Designing an antibody Fv against a Sphingomonas DUF6438 protein

The target is a DUF6438 domain-containing protein from Sphingomonas.

Target sequence, whose residues carry no prefix: MTKTLSLIALTAVLAGCTTMTDSAADGAAAATGETIRYSVSPCYGTCPVYAVTVLPNGQVTFDGQEHVAARGQQERQAGVAAYRRLAAALAPYRPMTGATAQTRCEQQVSDQQGYRIAWVGDDGRETVLTHDRGCISPTNRALNKVMDGVPAMLGLGGWIGR

Starting Fv, numbered sequentially along the heavy (H:) and light (L:) chains: VH: QVQLVQSGAEVKKPGASVKVSCKGSGYTFTNYRIHWVRQAPGQRLEWIGEIDPKYGTTRYNQKFKGRVTLTVDISASTAYMELSSLRSEDTAVYYCARFVSYASGLEIWGQGTLVTVSS VL: DVVMTQSPLSLPVTPGEPASISCRSSQSFSKILSWWGINWYLQKPGQSPQLLIYGVSNRASGVPDRFSGSGSGTDFTLKISRVEAEDVGVYYCMQMVEDPPTFGQGTKVEIK

Computed backbone of the complex, before any changes:
């Protein structure tokens, strides 16, 4: 009489290795979504002028133009979590798909920097919001706070120099 | 409503000066720069300069530096452009325009002031 | 000074047809700076200029979506997908990237 033993495969042993492979899985898991781009205008002064592109996989491209510590193109992987935080923070302000809109402004201060924020779909269609940071109405203060926080969120501080 | 209303047409002789006014209404005057642009008959638009009404700071097209002076009267919500040592080539319509920022450009323009310089 | 060169200088159109106006700068602008400093204005007969497009491609408030802008480097384009009678006038491109700000010669659009 031969005894048959059932083998149960234990898959719990690889938790540490899973952390190392999760970087690649995180990139793959967040590959869907719109590319988020923004550019920052000049001001009357020494304001940093640059553009940023953030892919759904967390790849960030910075293009420094004026009054920045790093001129030209720079790249870093900020991670899928950073892309998701950025996308979530900007989602309340996103216009209807394919539209170009400007934030409404009830209280204005001039000579501030502007933002051009674009959500770019897989088909290349842009959804665009233009925003003047000089617009300080309550709703716009919330967006100003989001935009002020984006450099830290994406690790851009060394390139901007501020 | 937001508007810029300019002073009326002027006829001047060569060598004289002209002062064009631009009164802003419907907004906080000190929150926006005023730019000045002219258009000679049949010619392209030409930028003259700008003034920040809050601080009185100016920036001029070098072509006009030394002949143009931009000023404001905050209490009257009025910007002024004075052009001296007039020549026949200065015959043009002179516009003021409100500048918000690079995110909005020159959005509001005055109606224009014709200045004619003739001998 | 940066020279902005428009073509054509005269553009007779039939209502309902598209129109395209080219503007070329004497020096190349970065994409970032052009997005903030390349504008288009319409001057209708007897009127002051009005802003149509700022930052290459952004329509000003109240501008119909038949107007669109594009371009980079030295070459910029304004398109009207279907010209209407109210679109007649002189169109100007403008750069505010380099001092002094400068305008193109204008393109006169008229109904033929």

All structures and binding effects here are computed predictions, not experimental findings.

The binder bearing L:S30F and L:S57D is predicted to underperform the starting design, which remains the template, the best design so far on which each variant is built. In the template, L:S30 in CDR-L1 hydrogen bonds to Q65, while L:S57 in CDR-L2 only grazes R116. The variant cannot be placed reliably on the target. Phenylalanine lacks the hydroxyl for that bond, a plausible cost, though the aspartate may also contribute.

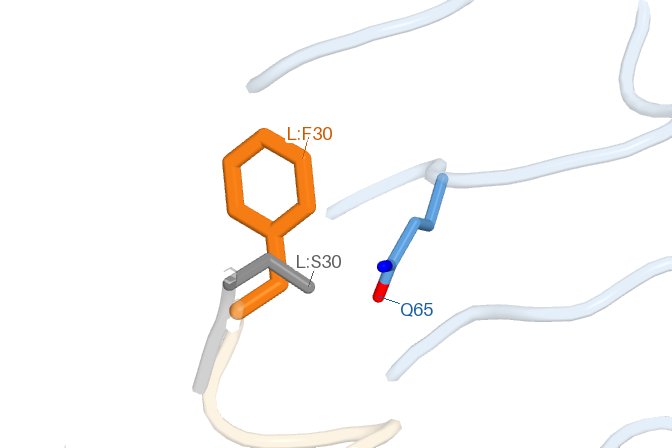
L:S30F near Q65, with the old side chain in gray, the new one in orange and the target in blue. Each close-up shows one of several predicted models, with close polar atoms joined by dashes; some don't hold up in repeat predictions, and the text doesn't count them.

Compared with the template, the binder carrying H:R59M and L:S30Y shows a large loss of predicted affinity. H:R59 in CDR-H2 has only a faint contact with Y44 to lose, whereas L:S30 has its bond to Q65. Tyrosine may be too long to take over that bond, but without a dependable pose this is an inference.

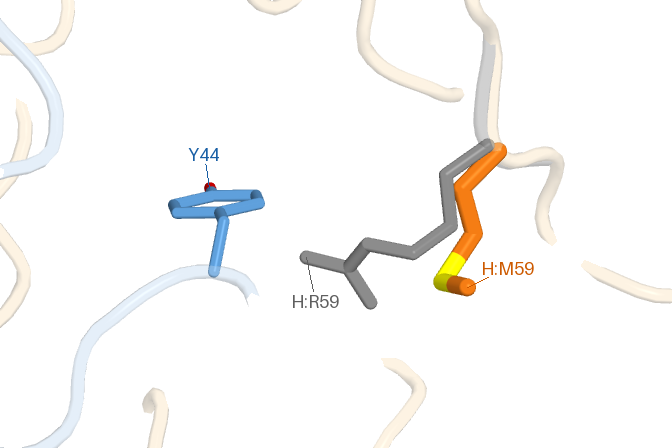
H:R59M near Y44, with the variant laid onto the template's pose.

Our model estimates that H:F99L, H:V100H and L:W36L together greatly diminish binding, leaving no trustworthy pose. In the template's CDR-H3, H:F99 rests against Y44, and H:V100 meets Q108 while its backbone bonds to that of D111. L:W36 in CDR-L1 spreads across S39 to P42 and G114 to R116, and hydrogen bonds to S39. Leucine is unlikely to cover so broad a surface, although any of the replacements could be responsible.

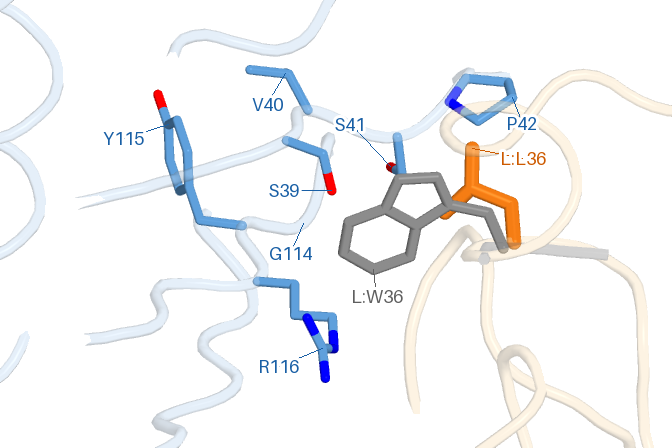
L:W36L among S39 to P42 and G114 to R116, with the variant laid onto the template's pose.

The complex formed with the binder bearing L:I32V and L:N58L is likely tighter than with the template. In CDR-L1, isoleucine lies against Y50, A51 and D63, while the shorter valine contacts A51 and Q65. In CDR-L2, asparagine's hydrogen bond to R116 gives way to leucine packing against T100, whose methyl group may suit a nonpolar neighbor. The two effects cannot be separated here, and both replacements enter the template.

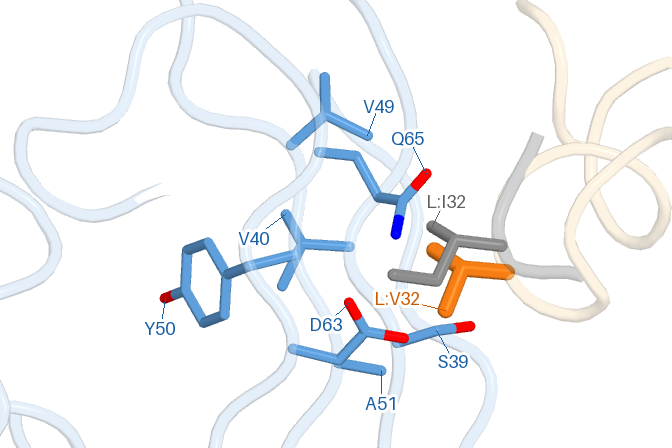
L:I32V with nearby target residues, including Y50, A51, D63 and Q65.

The binder bearing H:Y32F, H:R33Y and H:R59G is predicted to fall far short of the template, and its placement is uncertain. In the template, H:Y32 only skims Q108 and S110, as H:R59 does Y44. H:R33 in CDR-H1 is more engaged, lying against Y44 and forming a salt bridge with D111. A neutral tyrosine cannot pair charges, making H:R33Y the likeliest, though unproven, cause.

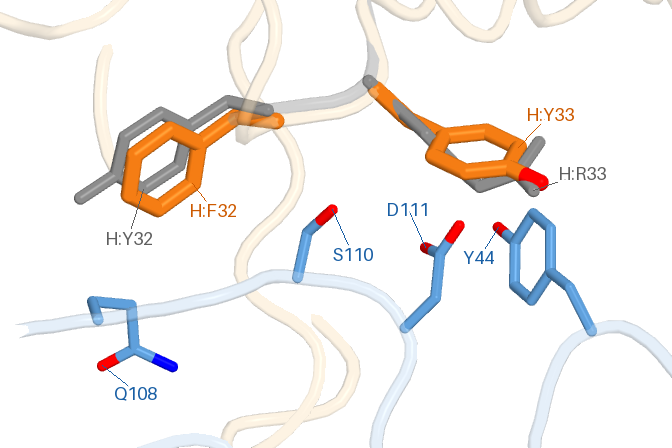
H:R33Y and H:Y32F near Y44, Q108, S110 and D111, with the variant laid onto the template's pose.

Compared with the template, the binder carrying H:H35F, H:Y102F and H:S104R shows a gain in predicted affinity. In CDR-H3, H:F102 keeps the tyrosine's contacts with P42 and Y44 and adds C43, suggesting that this target loop suits a ring without a hydroxyl. H:R104 lightly reaches Q102, C105, Q108 and D132, where serine had no lasting contact. Position H:35 stays on the fringe of Y44. Elsewhere, H:N31 settles against Q108, and H:R59 gains packing and a hydrogen bond with Y44. All three replacements are carried forward, with the credit belonging to the set.

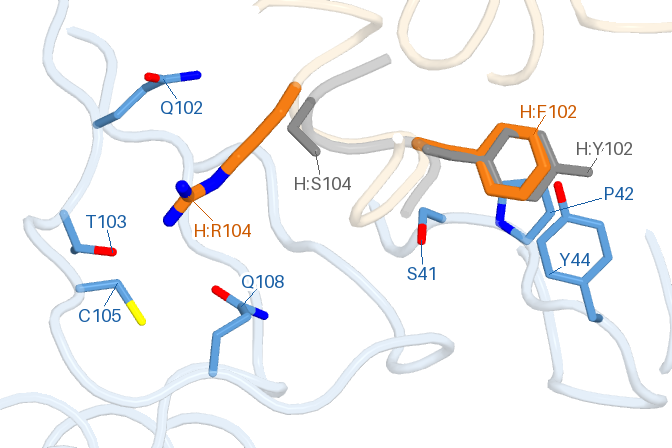
H:Y102F and H:S104R with target residues including P42, Y44, Q102, C105 and Q108.

Our model estimates that H:N31T leaves binding about the same, so the template keeps asparagine. H:N31 in CDR-H1 lies against Q108 and V109 and hydrogen bonds to the Q108 backbone and, through its own backbone, to S110. Threonine retains only a bond from its backbone to S110. The lost bonds may bring little net benefit, since exposed polar groups can bond to water instead.

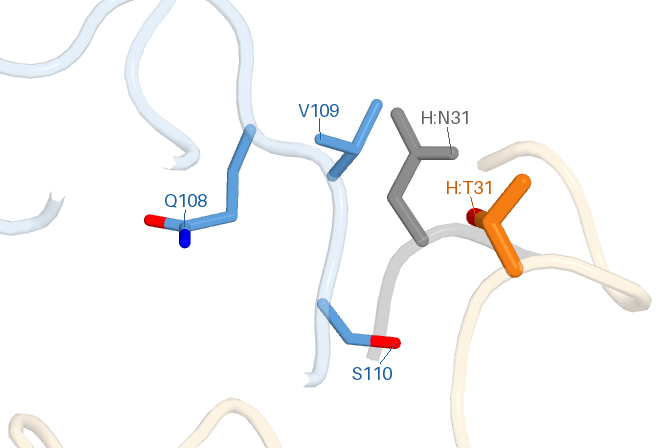
H:N31T beside Q108, V109 and S110.

With H:E107L, L:S30E and L:W35L, the complex is likely looser than with the template. L:W35 lies against S39 and R116, while leucine only brushes S39. L:E30 touches Q65 without serine's hydrogen bond, and H:L107 gives up a faint contact with Q102. L:V32 also shifts from A51 to Y50, and L:L58 gains T130. Tryptophan's flat face often pairs well with arginine, so losing it, the Q65 bond or both may explain the drop.

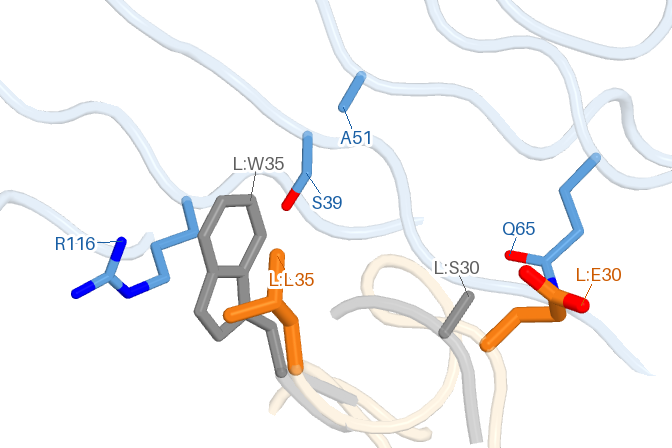
L:W35L and L:S30E near S39, A51, Q65 and R116.

The binder bearing H:S101N and L:L33Y is expected to underperform the template. Asparagine preserves serine's hydrogen bond to D132. Tyrosine presses against P42 and E66, where leucine only grazes V49, Q65 and E66. H:Y32 gains a hydrogen bond to Q108, but L:V32 loses its packing with A51. These mixed changes do not clearly explain the result.

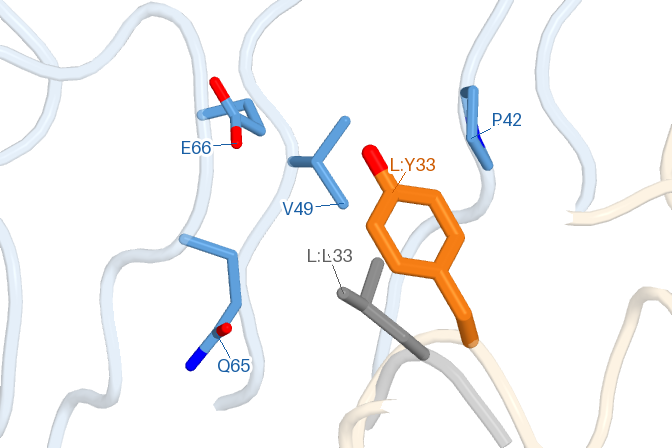
L:L33Y near P42, V49, Q65 and E66.

Compared with the template, the binder carrying H:V100H shows a large loss of computed affinity. Valine rests against Q108, and with histidine no reliable pose emerges. The larger, more polar ring probably fits poorly here or disturbs CDR-H3. This replacement may also account for the earlier loss alongside H:F99L and L:W36L, so that variant says little about either leucine.

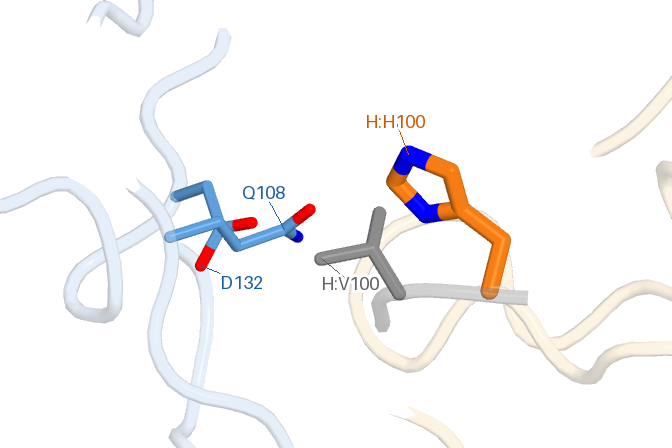
H:V100H near Q108 and D132.

Our model estimates that H:V100I, H:R104E and L:L33I sharply diminish binding. The contacts give little sign of why: H:I100 still meets Q108, H:E104 touches and hydrogen bonds to Q102, and L:I33 leans on Q65, although H:Y32 loses its packing with Q108. Possible causes include a negative charge where arginine approached the acidic D132, and extra bulk at H:100.

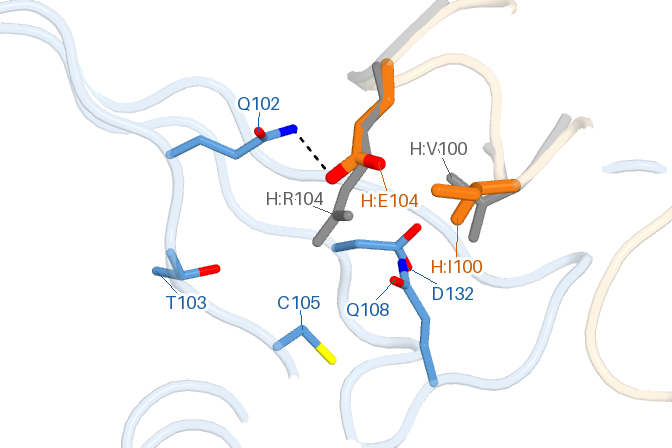
H:V100I and H:R104E near Q102, T103, C105, Q108 and D132.

The complex formed with the binder bearing H:N31V is likely tighter than with the template. Valine gives up the hydrogen bonds to Q108 and S110 and lies along Q108, V109 and S110, while H:R59 loses its bond to Y44. Threonine has nearly the same shape yet brings no gain, which suggests that the benefit comes from a fully nonpolar side chain against this loop. H:N31V joins the template.

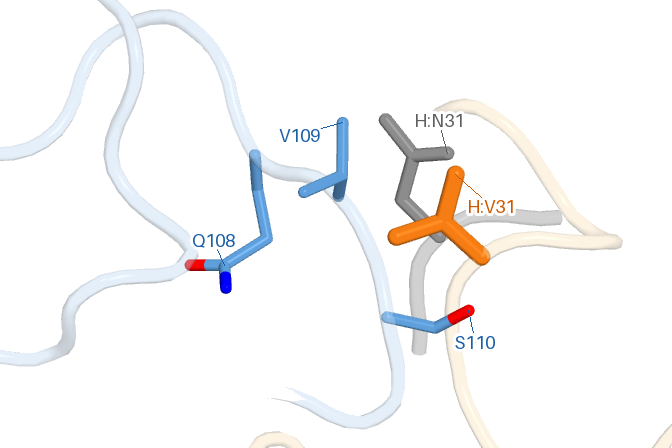
H:N31V beside Q108, V109 and S110.

The binder bearing H:L106F and L:L58S is predicted to underperform the template. Serine only skims T100 and T130, where leucine sits against T100, and neither residue at H:106 holds a target contact. H:V31 loses its packing with Q108. New backbone bonds from H:V31 to S110 and H:V100 to D111, plus H:Y32 meeting S110, do not compensate. Lost nonpolar packing is a reasonable explanation, though phenylalanine could also reshape CDR-H3.

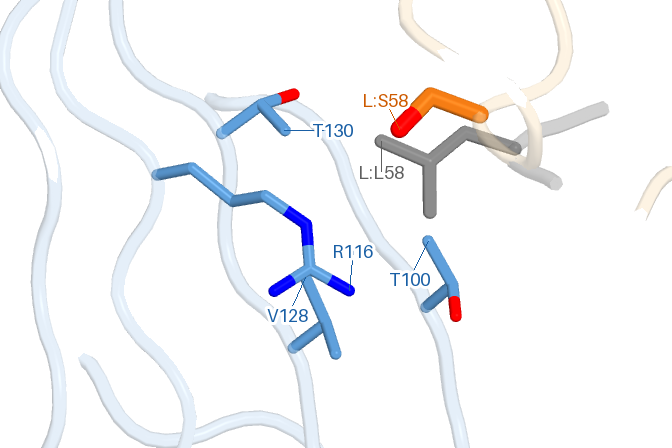
L:L58S near T100, R116, V128 and T130.

Compared with the template, the binder carrying H:R59H, H:F102S and L:Y54F shows a loss of modelled affinity. H:S102 gives up the ring's hold on P42, C43 and Y44 and merely brushes S41. In the framework, L:F54 still rests on T130 but cannot make tyrosine's hydrogen bonds to Q102 and T130. H:H59 loses only a marginal contact with Y44, so the missing ring and hydroxyl seem the likelier causes.

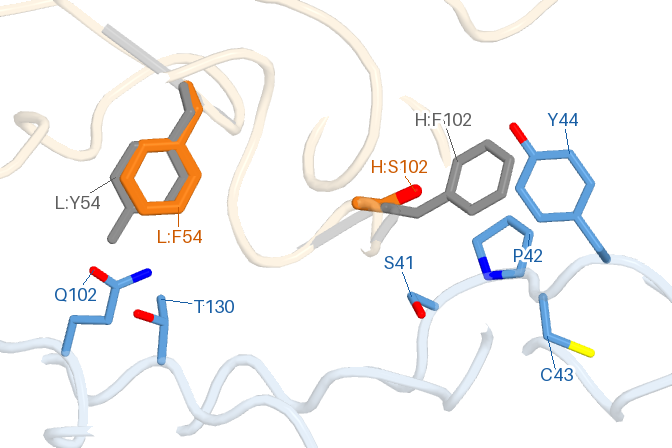
H:F102S and L:Y54F near S41 to Y44, Q102 and T130.

Our model estimates that H:Y55S does not appreciably change binding. Neither residue at this CDR-H2 position keeps a contact with the target, which probably explains why the ring is dispensable. The template is unchanged.

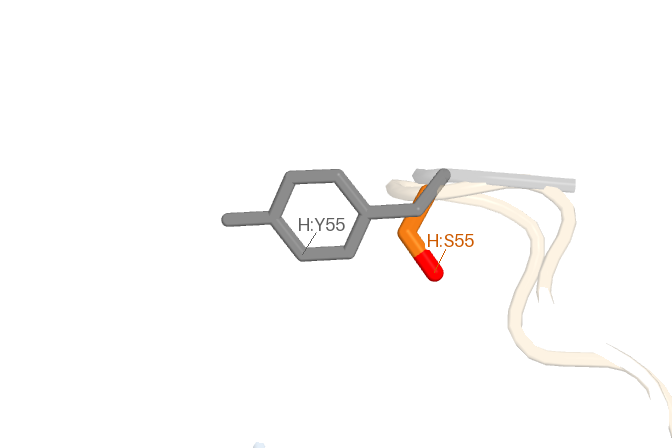
H:Y55S, with no target residue close enough to be drawn.

With H:D52S, the complex is likely no different from the template's. Neither aspartate nor serine at this CDR-H2 site engages the target steadily, and H:F102 loses its contact with C43 at no evident cost. The replacement is not carried forward.

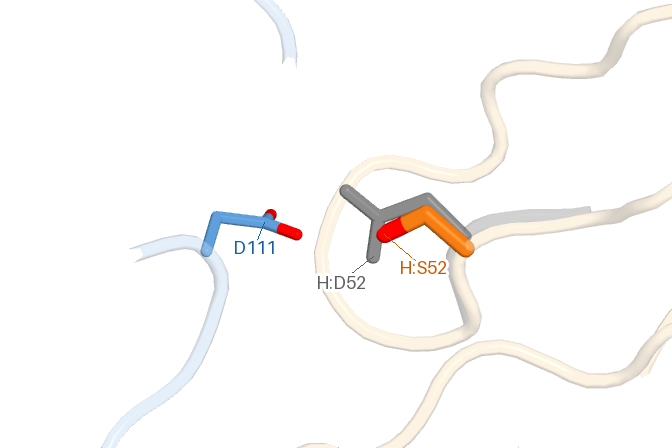
H:D52S shown with D111.

The best design overall carries H:N31V, H:H35F, H:Y102F, H:S104R, L:I32V and L:N58L. It has a confidently modelled interface and is predicted to bind far better than the starting Fv.

Final sequence: VH: QVQLVQSGAEVKKPGASVKVSCKGSGYTFTVYRIFWVRQAPGQRLEWIGEIDPKYGTTRYNQKFKGRVTLTVDISASTAYMELSSLRSEDTAVYYCARFVSFARGLEIWGQGTLVTVSS VL: DVVMTQSPLSLPVTPGEPASISCRSSQSFSKVLSWWGINWYLQKPGQSPQLLIYGVSLRASGVPDRFSGSGSGTDFTLKISRVEAEDVGVYYCMQMVEDPPTFGQGTKVEIK

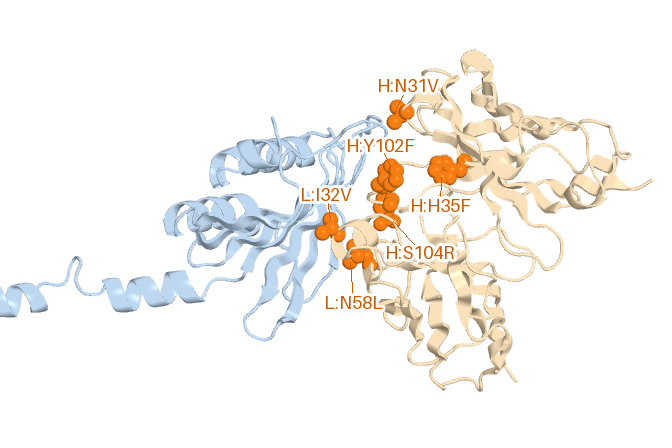
The whole final complex, with the target in pale blue, the binder in pale orange and side chains that differ from the start as orange spheres.

Against this target, the predictions favor compact nonpolar side chains along the Q108 to S110 loop. This is the clearest lesson, because single replacements support it: valine is preferred over asparagine or threonine at H:31, and strongly over histidine at H:100.

The remaining preferences rest on modelled contacts and combined replacements. They favor rings against the P42 to Y44 loop, from H:F99 and H:F102, with H:R33 and a hydrogen-bonding H:E50 also meeting Y44. They favor the broad tryptophans L:W35 and L:W36 over S39 and R116, and aliphatic side chains at L:32 and L:58 against A51 and T100. Hydroxyl groups supply hydrogen bonds, from L:S30 to Q65, H:S101 to D132, and L:Y54 to Q102 and T130.

The predictions argue most directly against histidine at H:100. More tentatively, they disfavor enlarging L:S30, removing the positive charge at H:33 or reversing it at H:104, and shrinking the interface rings. H:52 and H:55 each tolerate serine and appear to contribute little to predicted binding.